Mutating a nanobody against Haloquadratum walsbyi thioredoxin

The target was thioredoxin from Haloquadratum walsbyi, or possibly one domain of it: MTVKLLDFYADWCGPCKTQDPILDELESDYNEVAFEKIDVDSKQDIANQYEVRSLPTVVIENDDGVVDRFIGVTQREDIETAIQQAL

The starting nanobody, numbered sequentially rather than by an antibody scheme, was: QVQLQESGGGLVQAGGSLRLSCAASGSTSNIHPRGWYRQAPGKQRELVAHSFSPDNTNYADSVKGRFTISRDNAKNTVYLQMNSLKPEDTAVYYCNAAVWITPDVLEIYWGQGTQVTVSS

Folding the sequences together gives this model.
Amino acid sequence: MTVKLLDFYADWCGPCKTQDPILDELESDYNEVAFEKIDVDSKQDIANQYEVRSLPTVVIENDDGVVDRFIGVTQREDIETAIQQAL
Amino acid sequence: QVQLQESGGGLVQAGGSLRLSCAASGSTSNIHPRGWYRQAPGKQRELVAHSFSPDNTNYADSVKGRFTISRDNAKNTVYLQMNSLKPEDTAVYYCNAAVWITPDVLEIYWGQGTQVTVSS
């Protein structure tokens, strides 16, 4: 399975800065997962496609589609579980 | 029940000026309009100006030196002063606000838009 983690953020989003180090740690540990940062100010078409209305939002998807979605600052354990289920 | 209302749009000749206003209304006290975006026909919505604080304001390159964002916190209103307008500034202009739903979640609200048309 090809697994992507989409990190929806904006530069003005304070809670997104809290989420960043958690995702950075996961990215270093899961090099088989494609981490994509989606700036909602410059990639509004992608944010609309995933119906992102709140920030931060993390989407986990694989070849079968969206596996899980997290709204708000989400701890490593919950995101890691979704990555494992998507692999 | 939060509503963002843009106003101040209209038809103006090239070289002219307009001031847009965006006021937040409704029963919540924590809505602060923060930015202006625009969408021209057939294009995606793009950032025009965004203000984190008086000292941390960001402008699109195409409007730097011509547009100025400002805020009136007492009226919960954000303004966009647009000077030296060009036909390529023609677009629907939207403001946005972010609402703290929890300390960890911001929800994004958009206004309905106001049309700015700059004739040559």
């Amino acid at each position: 399975m090809t697994v992507k983690l989409l990190d929806f953020y904006a530069d003005w989003c304070g809670p997104c800065k809290t989420q960043d180090p958690i995702l950075d740690e996961l990215e270093s540990d899961y090099n088989e997962v494609a981490f994509e940062k989606i700036d909602v100010d410059s990639k509004q078409d992608i944010a609309n496609q995933y119906e992102v209305r709140s920030l931060p939002t993390v989407v986990i998807e694989n070849d079968d589609g969206v596996v899980d979605r997290f709204i708000g600052v989400t701890q490593r354990e919950d995101i890691e579980t979704a990555i494992q289920q998507a692999l | 029940q939060v509503q963002l209302q843009e106003s101040g749009g209209g038809l103006v000749q090239a070289g002219g000026s307009l001031r847009l206003s965006c006021a937040a209304s409704g029963s919540t006290s924590n809505i602060h309009p923060r930015g202006w975006y625009r969408q021209a026909p057939g294009k995606q919505r793009e950032l025009v100006a965004h203000s984190f604080s008086p000292d941390n304001t960001n402008y699109a390159d195409s409007v730097k030196g011509r547009f100025t964002i400002s805020r009136d916190n007492a009226k919960n209103t954000v303004y966009l002063q647009m000077n030296s307008l060009k036909p390529e500034d023609t677009a629907v202009y939207y403001c946005n606000a972010a609402v703290w739903i929890t300390p960890d979640v911001l929800e994004i609200y958009w206004g309905q838009g106001t049309q700015v048309t700059v004739s040559s």

All structures and binding effects here are model predictions, and experiments might show something different.

The first mutant combined p.Leu106Thr and p.Tyr109Arg in CDR3, and it came out behind the starting design in the prediction. The mutations exchanged a hydrophobic side chain for a smaller polar one and an aromatic ring for a positive charge. Neither sequence could be placed reliably on the target, so there were no contacts to explain the difference.

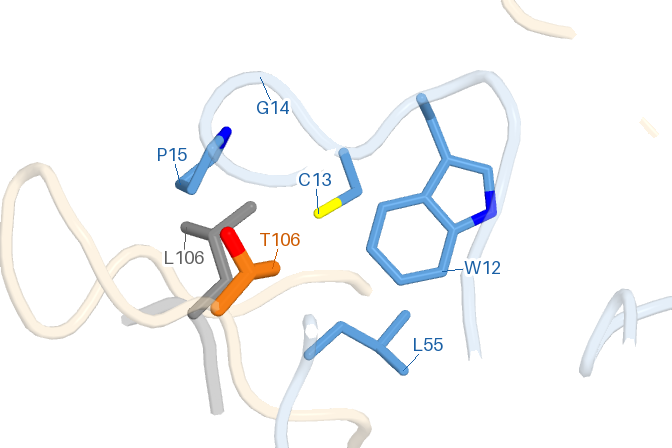
Close-up of p.Leu106Thr with target Trp12, Cys13, Gly14, Pro15 and Leu55, showing the old side chain in gray, the new one in orange and target residues in blue. Throughout, dashed lines are the polar contacts of just the one model drawn; the description keeps to bonds found in a majority of the models.

Introducing p.His32Tyr in CDR1 and p.Ala98Trp in CDR3 into the starting design made the modelled interaction stronger. The nanobody now had a defined position, with its Trp98 against the target's loop residues Trp12, Arg53, Ser54 and Leu55, while its Tyr32 made no consistent contact. A broad indole ring can plausibly bridge these loops where alanine's methyl group cannot, although this mutant alone could not separate the two mutations. It became the best design so far.

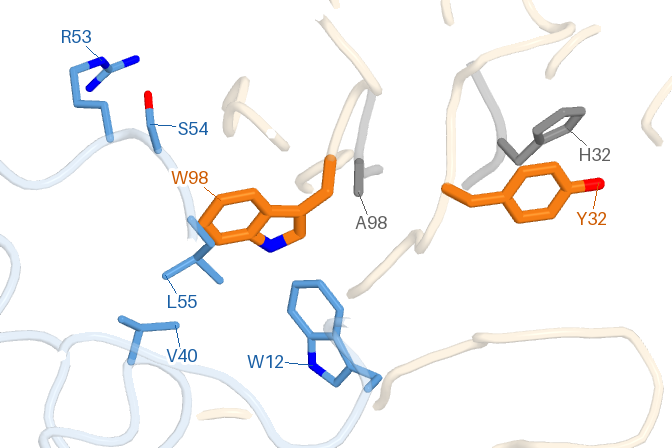
Close-up of p.Ala98Trp and p.His32Tyr with target Trp12, Val40, Arg53, Ser54 and Leu55.

The CDR3 pair p.Asp104Glu and p.Glu107Lys was strongly disfavored by the calculation. The binder's Asp104 had rested on target Val73, and its Glu107 had only grazed target Arg53 and Ser54. The mutant had no dependable placement. The longer acid may have fitted poorly beside Val73, or the charge reversal near Arg53 may have caused repulsion.

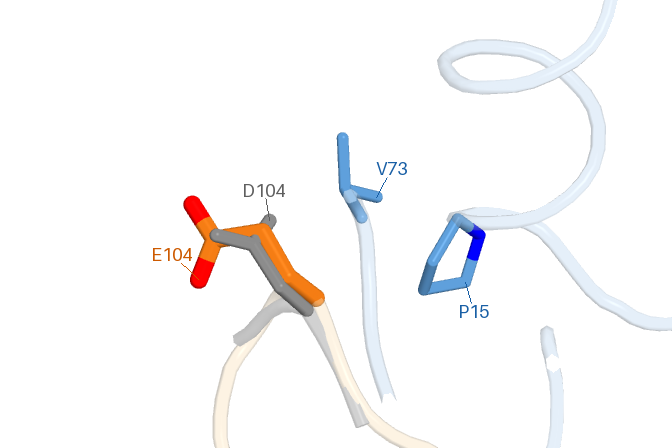
Close-up of p.Asp104Glu with target Pro15 and Val73.

With p.Leu106Phe and p.Ile108Leu, both in CDR3, the modelled interaction got weaker. The binder's Leu106 had lain against target Cys13 and formed a backbone-to-backbone hydrogen bond with target Leu55. Its Ile108 had made the same kind of bond with target Arg53 and also leaned on that residue. The mutant's position was uncertain. Both replacements were hydrophobic, but a side chain of a different shape can displace the backbone that carries it, which may have happened here.

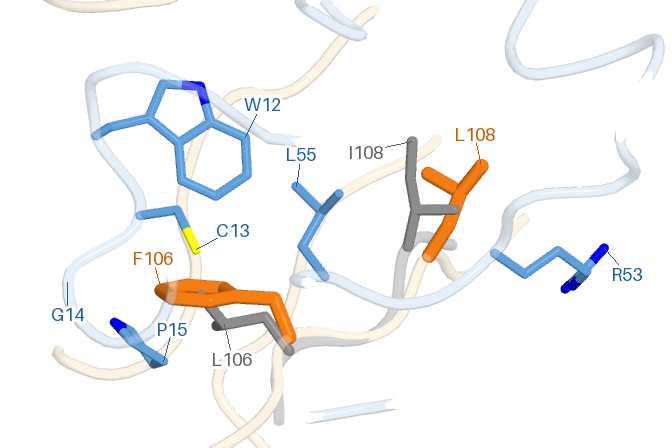
Close-up of p.Leu106Phe and p.Ile108Leu with target Trp12, Cys13, Gly14, Pro15, Arg53 and Leu55.

A mutant carrying p.Trp98Lys and p.Pro103Val in CDR3 fell far behind the best design so far in the prediction. No trustworthy complex emerged. Lysine offered a narrow, charged chain where the indole had covered target Trp12 and the Arg53 to Leu55 segment. The binder's Pro103 had hardly reached target Pro15, but proline also restricts a loop's backbone, so either mutation could have contributed.

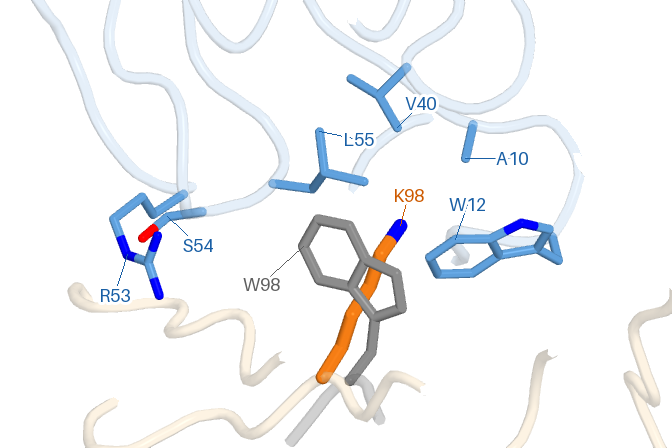
Close-up of p.Trp98Lys, laid onto the earlier design's pose, with target Ala10, Trp12, Val40, Arg53, Ser54 and Leu55.

The calculation strongly disfavored the combination of p.Trp98Ala and p.Leu106Phe. It removed the ring that had spanned the target's loops and enlarged the side chain beside target Cys13, and the nanobody no longer settled in a clear position. Because the mutations came together, this was not a clean test of reverting binder position 98.

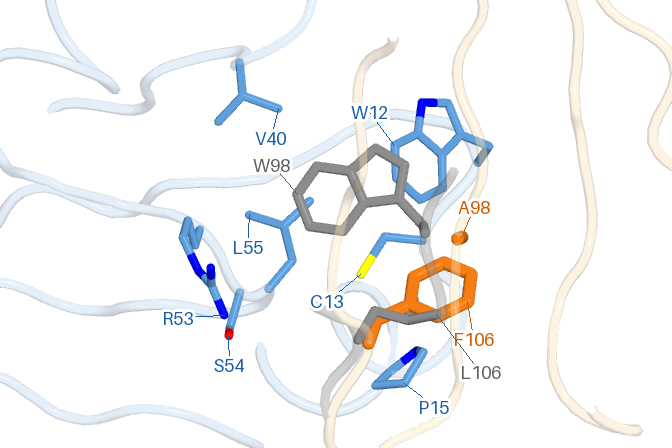
Close-up of p.Leu106Phe and p.Trp98Ala with target Trp12, Cys13, Pro15, Val40, Arg53, Ser54 and Leu55.

On its own, p.Leu106Phe made the modelled interaction much weaker. This single mutation was enough to leave the complex ill defined. A rigid phenyl ring probably could not fit beside target Cys13 while the binder's backbone stayed paired with target Leu55. The contacts did not explain why the loss had been smaller when p.Ile108Leu accompanied it.

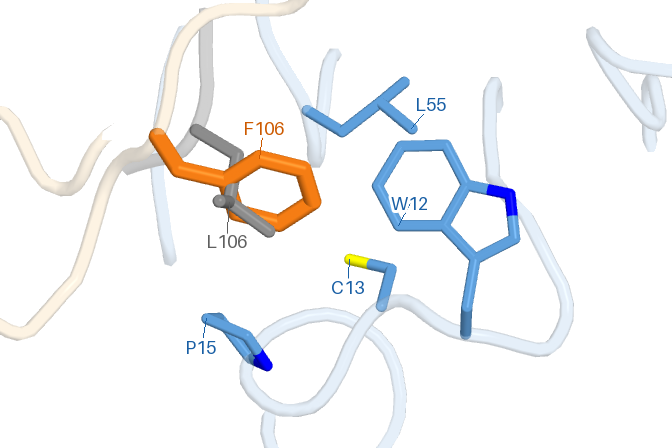
Close-up of p.Leu106Phe with target Trp12, Cys13, Pro15 and Leu55.

The single mutation p.Trp98Glu was disfavored by the calculation. The tryptophan's contacts with target Trp12, Arg53, Ser54 and Leu55 gave way to an uncertain placement. An acid near an arginine might look attractive, but the result suggested that this site needed a broad, largely nonpolar surface, which glutamate could not supply.

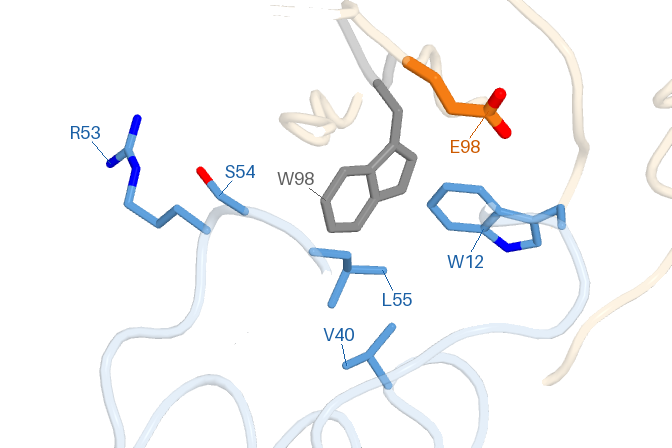
Close-up of p.Trp98Glu with target Trp12, Val40, Arg53, Ser54 and Leu55.

In CDR3, p.Val105Leu came out far behind in the prediction. The binder's Val105 had sat against Ile71, on a strand of the target, whereas the leucine mutant could not be positioned with confidence. Leucine is only one carbon larger, but it branches farther from the backbone. Valine's compact shape, or its preference for an extended backbone, may therefore have mattered.

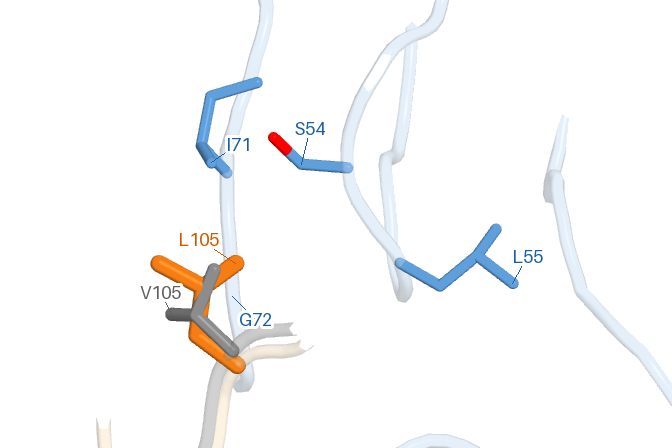
Close-up of p.Val105Leu with target Ser54, Leu55, Ile71 and Gly72.

Together, p.Phe52Trp in CDR2 and p.Leu106Met in CDR3 were favored by the calculation. The binder's Trp52 met target Trp12, as the phenylalanine had. Its Met106 kept the Cys13 contact and the backbone bond to Leu55, and also reached target Trp12 and Pro15. Elsewhere, binder Trp100 gained a contact with target Gly14 and binder Asp104 a backbone-to-backbone hydrogen bond with target Val73, while binder His50 lost touch with target Asp41. Flexible methionine may have followed this surface more closely, and the larger ring at 52 may have covered Trp12 better, but neither mutation was tested alone. Both were carried forward.

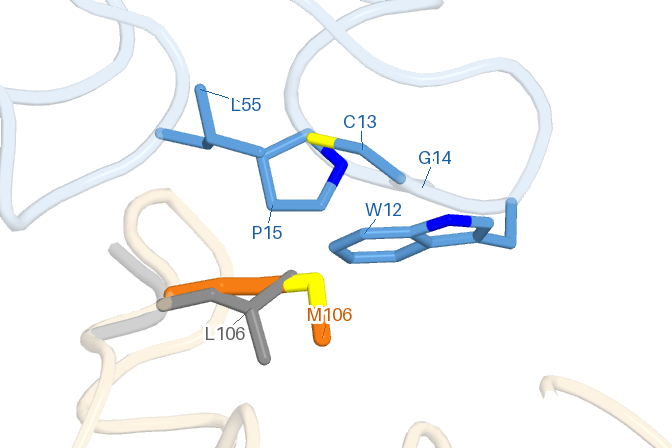
Close-up of p.Leu106Met with target Trp12, Cys13, Gly14, Pro15 and Leu55.

With p.Pro103His and p.Asp104Gly in CDR3, the modelled interaction became much weaker. The binder's Pro103 had only brushed target Pro15, but its Asp104 had both rested on target Val73 and hydrogen-bonded to its backbone. The mutant lacked a reliable placement. Glycine can still make backbone bonds, but losing a proline and gaining a glycine side by side may have left the loop too mobile to hold one.

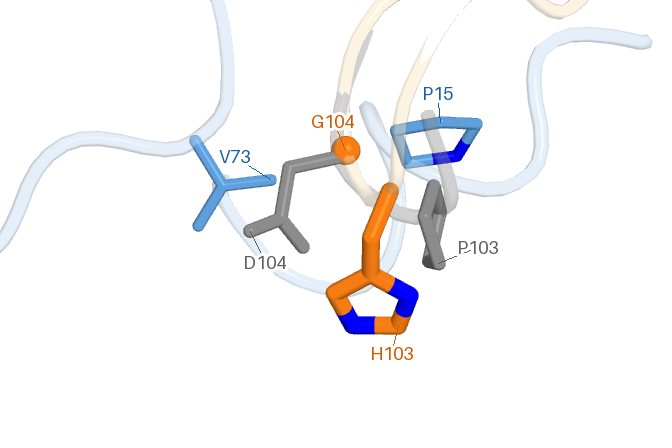
Close-up of p.Asp104Gly and p.Pro103His with target Pro15 and Val73.

The CDR1 mutation p.Pro33Lys came out ahead in the prediction. Like the proline, the lysine lay against target Trp12, and the neighboring binder Tyr32 now did so too. The binder's framework Gln44 gained a contact with target Asp45. In exchange, binder Tyr37 lost a hydrogen bond to the target's own Gln44, and binder Trp100 left target Gly14. Removing proline's constraint may have let CDR1 settle around Trp12, with lysine's hydrocarbon stem providing the contact. This mutant became the best design so far.

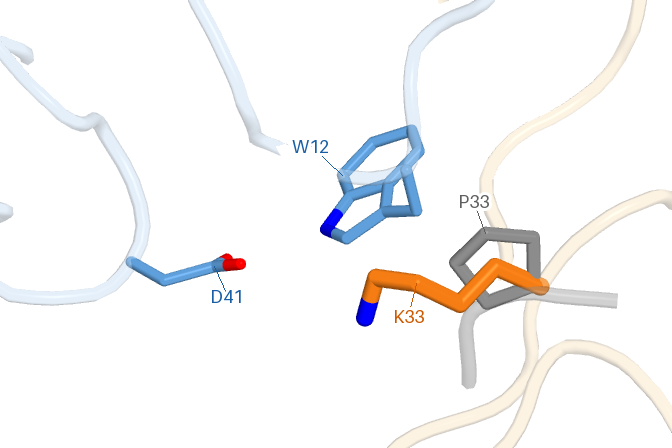
Close-up of p.Pro33Lys with target Trp12 and Asp41.

Pairing p.Trp98Glu with p.Pro103Gly was strongly disfavored by the calculation. The binder again lost the indole that covered target Trp12 and Arg53 to Leu55, along with the proline that skimmed target Pro15, and no clear complex was found. Glycine may have added to the cost by loosening CDR3. However, the design had changed since p.Trp98Glu was tried alone, so the larger loss could not be assigned to it.

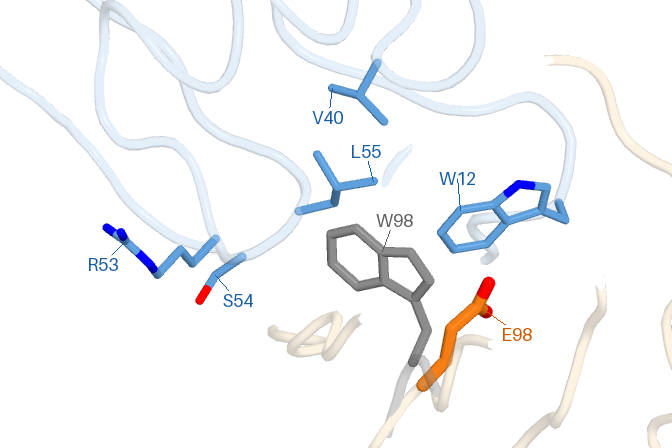
Close-up of p.Trp98Glu with target Trp12, Val40, Arg53, Ser54 and Leu55.

The modelled interaction got much weaker with p.Met106Gly. The methionine had touched target Trp12, Cys13 and Pro15 while its backbone bonded to target Leu55, and without that side chain the nanobody's position became uncertain. Taken with the phenylalanine result, this suggested a space that needed filling but could not accept a rigid ring.

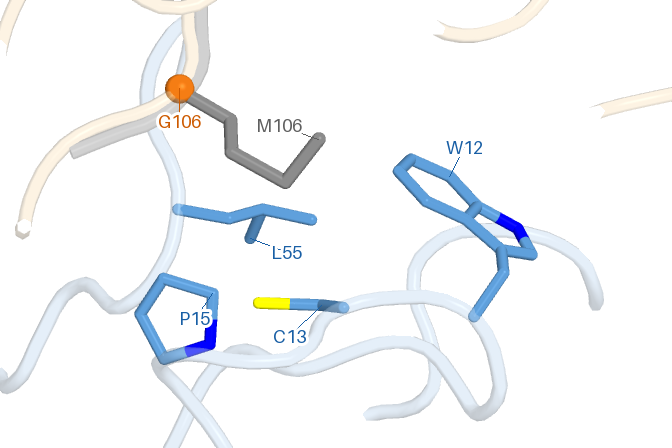
Close-up of p.Met106Gly with target Trp12, Cys13, Pro15 and Leu55.

Back in CDR1, p.Lys33Leu was favored by the calculation. Leucine sat against target Trp12 just as lysine had, so the contacts alone did not explain the gain. One reading that fitted proline, lysine and leucine was that this position benefited first from a freer backbone and then from an uncharged, hydrophobic side chain beside the indole. Leu33 was carried forward.

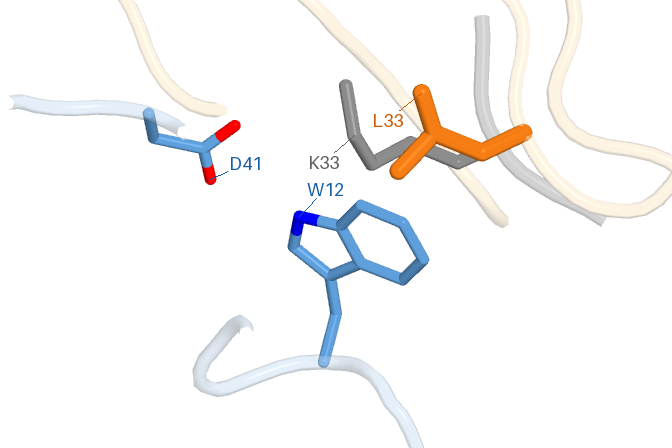
Close-up of p.Lys33Leu with target Trp12 and Asp41.

A mutant with p.Leu33Lys and p.Met106Phe finished far behind the best design so far in the prediction. The binder's Leu33 and Met106 had both contacted target Trp12, with Met106 still bonded to the backbone of target Leu55, and the mutant had no dependable placement. Lys33 had earlier been compatible with a defined complex, whereas Phe106 never had, so the ring was the likelier main cause, though this mutant did not isolate it.

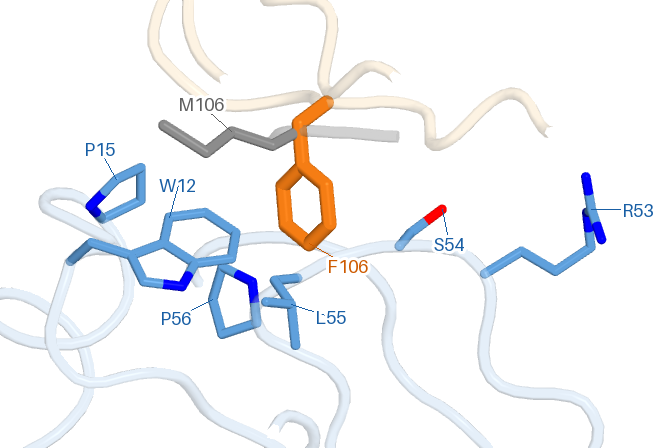
Close-up of p.Met106Phe, laid onto the earlier design's pose, with target Trp12, Pro15, Arg53, Ser54, Leu55 and Pro56.

The best design overall carried p.His32Tyr, p.Pro33Leu, p.Phe52Trp, p.Ala98Trp and p.Leu106Met. It came out far ahead of the starting nanobody in the prediction, with moderate confidence in its modelled interface.

Its sequence was: QVQLQESGGGLVQAGGSLRLSCAASGSTSNIYLRGWYRQAPGKQRELVAHSWSPDNTNYADSVKGRFTISRDNAKNTVYLQMNSLKPEDTAVYYCNAWVWITPDVMEIYWGQGTQVTVSS

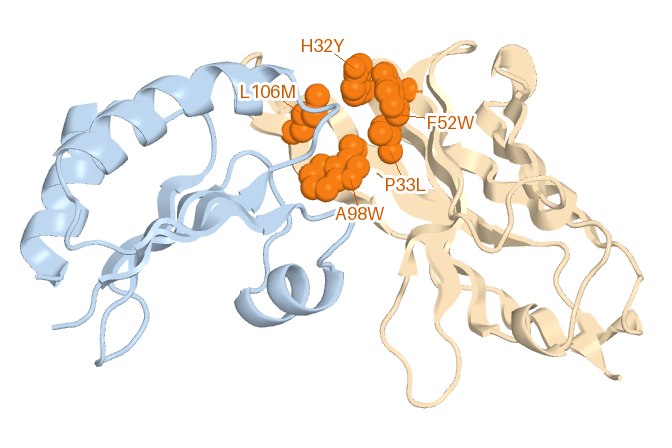
The whole final complex, with the target in pale blue, the binder in pale orange and the side chains that differ from the start as orange spheres.

The predictions favored a binder that surrounded the target's Trp12 with aromatic and hydrophobic side chains, here Tyr32, Leu33, Trp52, Trp98 and Met106. Binder position 98 was best served by a large aromatic ring that also reached target Arg53, Ser54 and Leu55. Position 106 favored a medium-sized aliphatic chain such as leucine or methionine, and position 33 did best with leucine. The evidence for Tyr32 and Trp52 was less direct, since each arrived with another mutation.

The modelled interface also featured backbone hydrogen bonds from CDR3, joining binder Asp104 to target Val73, Met106 to target Leu55 and Ile108 to target Arg53. Compact Val105 finished against target Gly72, and Trp100 against target Pro15. In the framework, Tyr37 hydrogen-bonded to target Asp41 and touched target Gln44, while binder Gln44 met target Asp45, though neither binder position was varied.

The calculation argued against glutamate at binder position 98, phenylalanine or glycine at 106, and leucine at 105. Less certainly, because they were tested only in pairs, it discouraged lysine or alanine at 98 and replacements of Pro103, Asp104, Glu107 or Ile108. Above all, the predictions favored close nonpolar cover for the target's Trp12, with CDR3 side chains shaped to preserve the backbone pairing.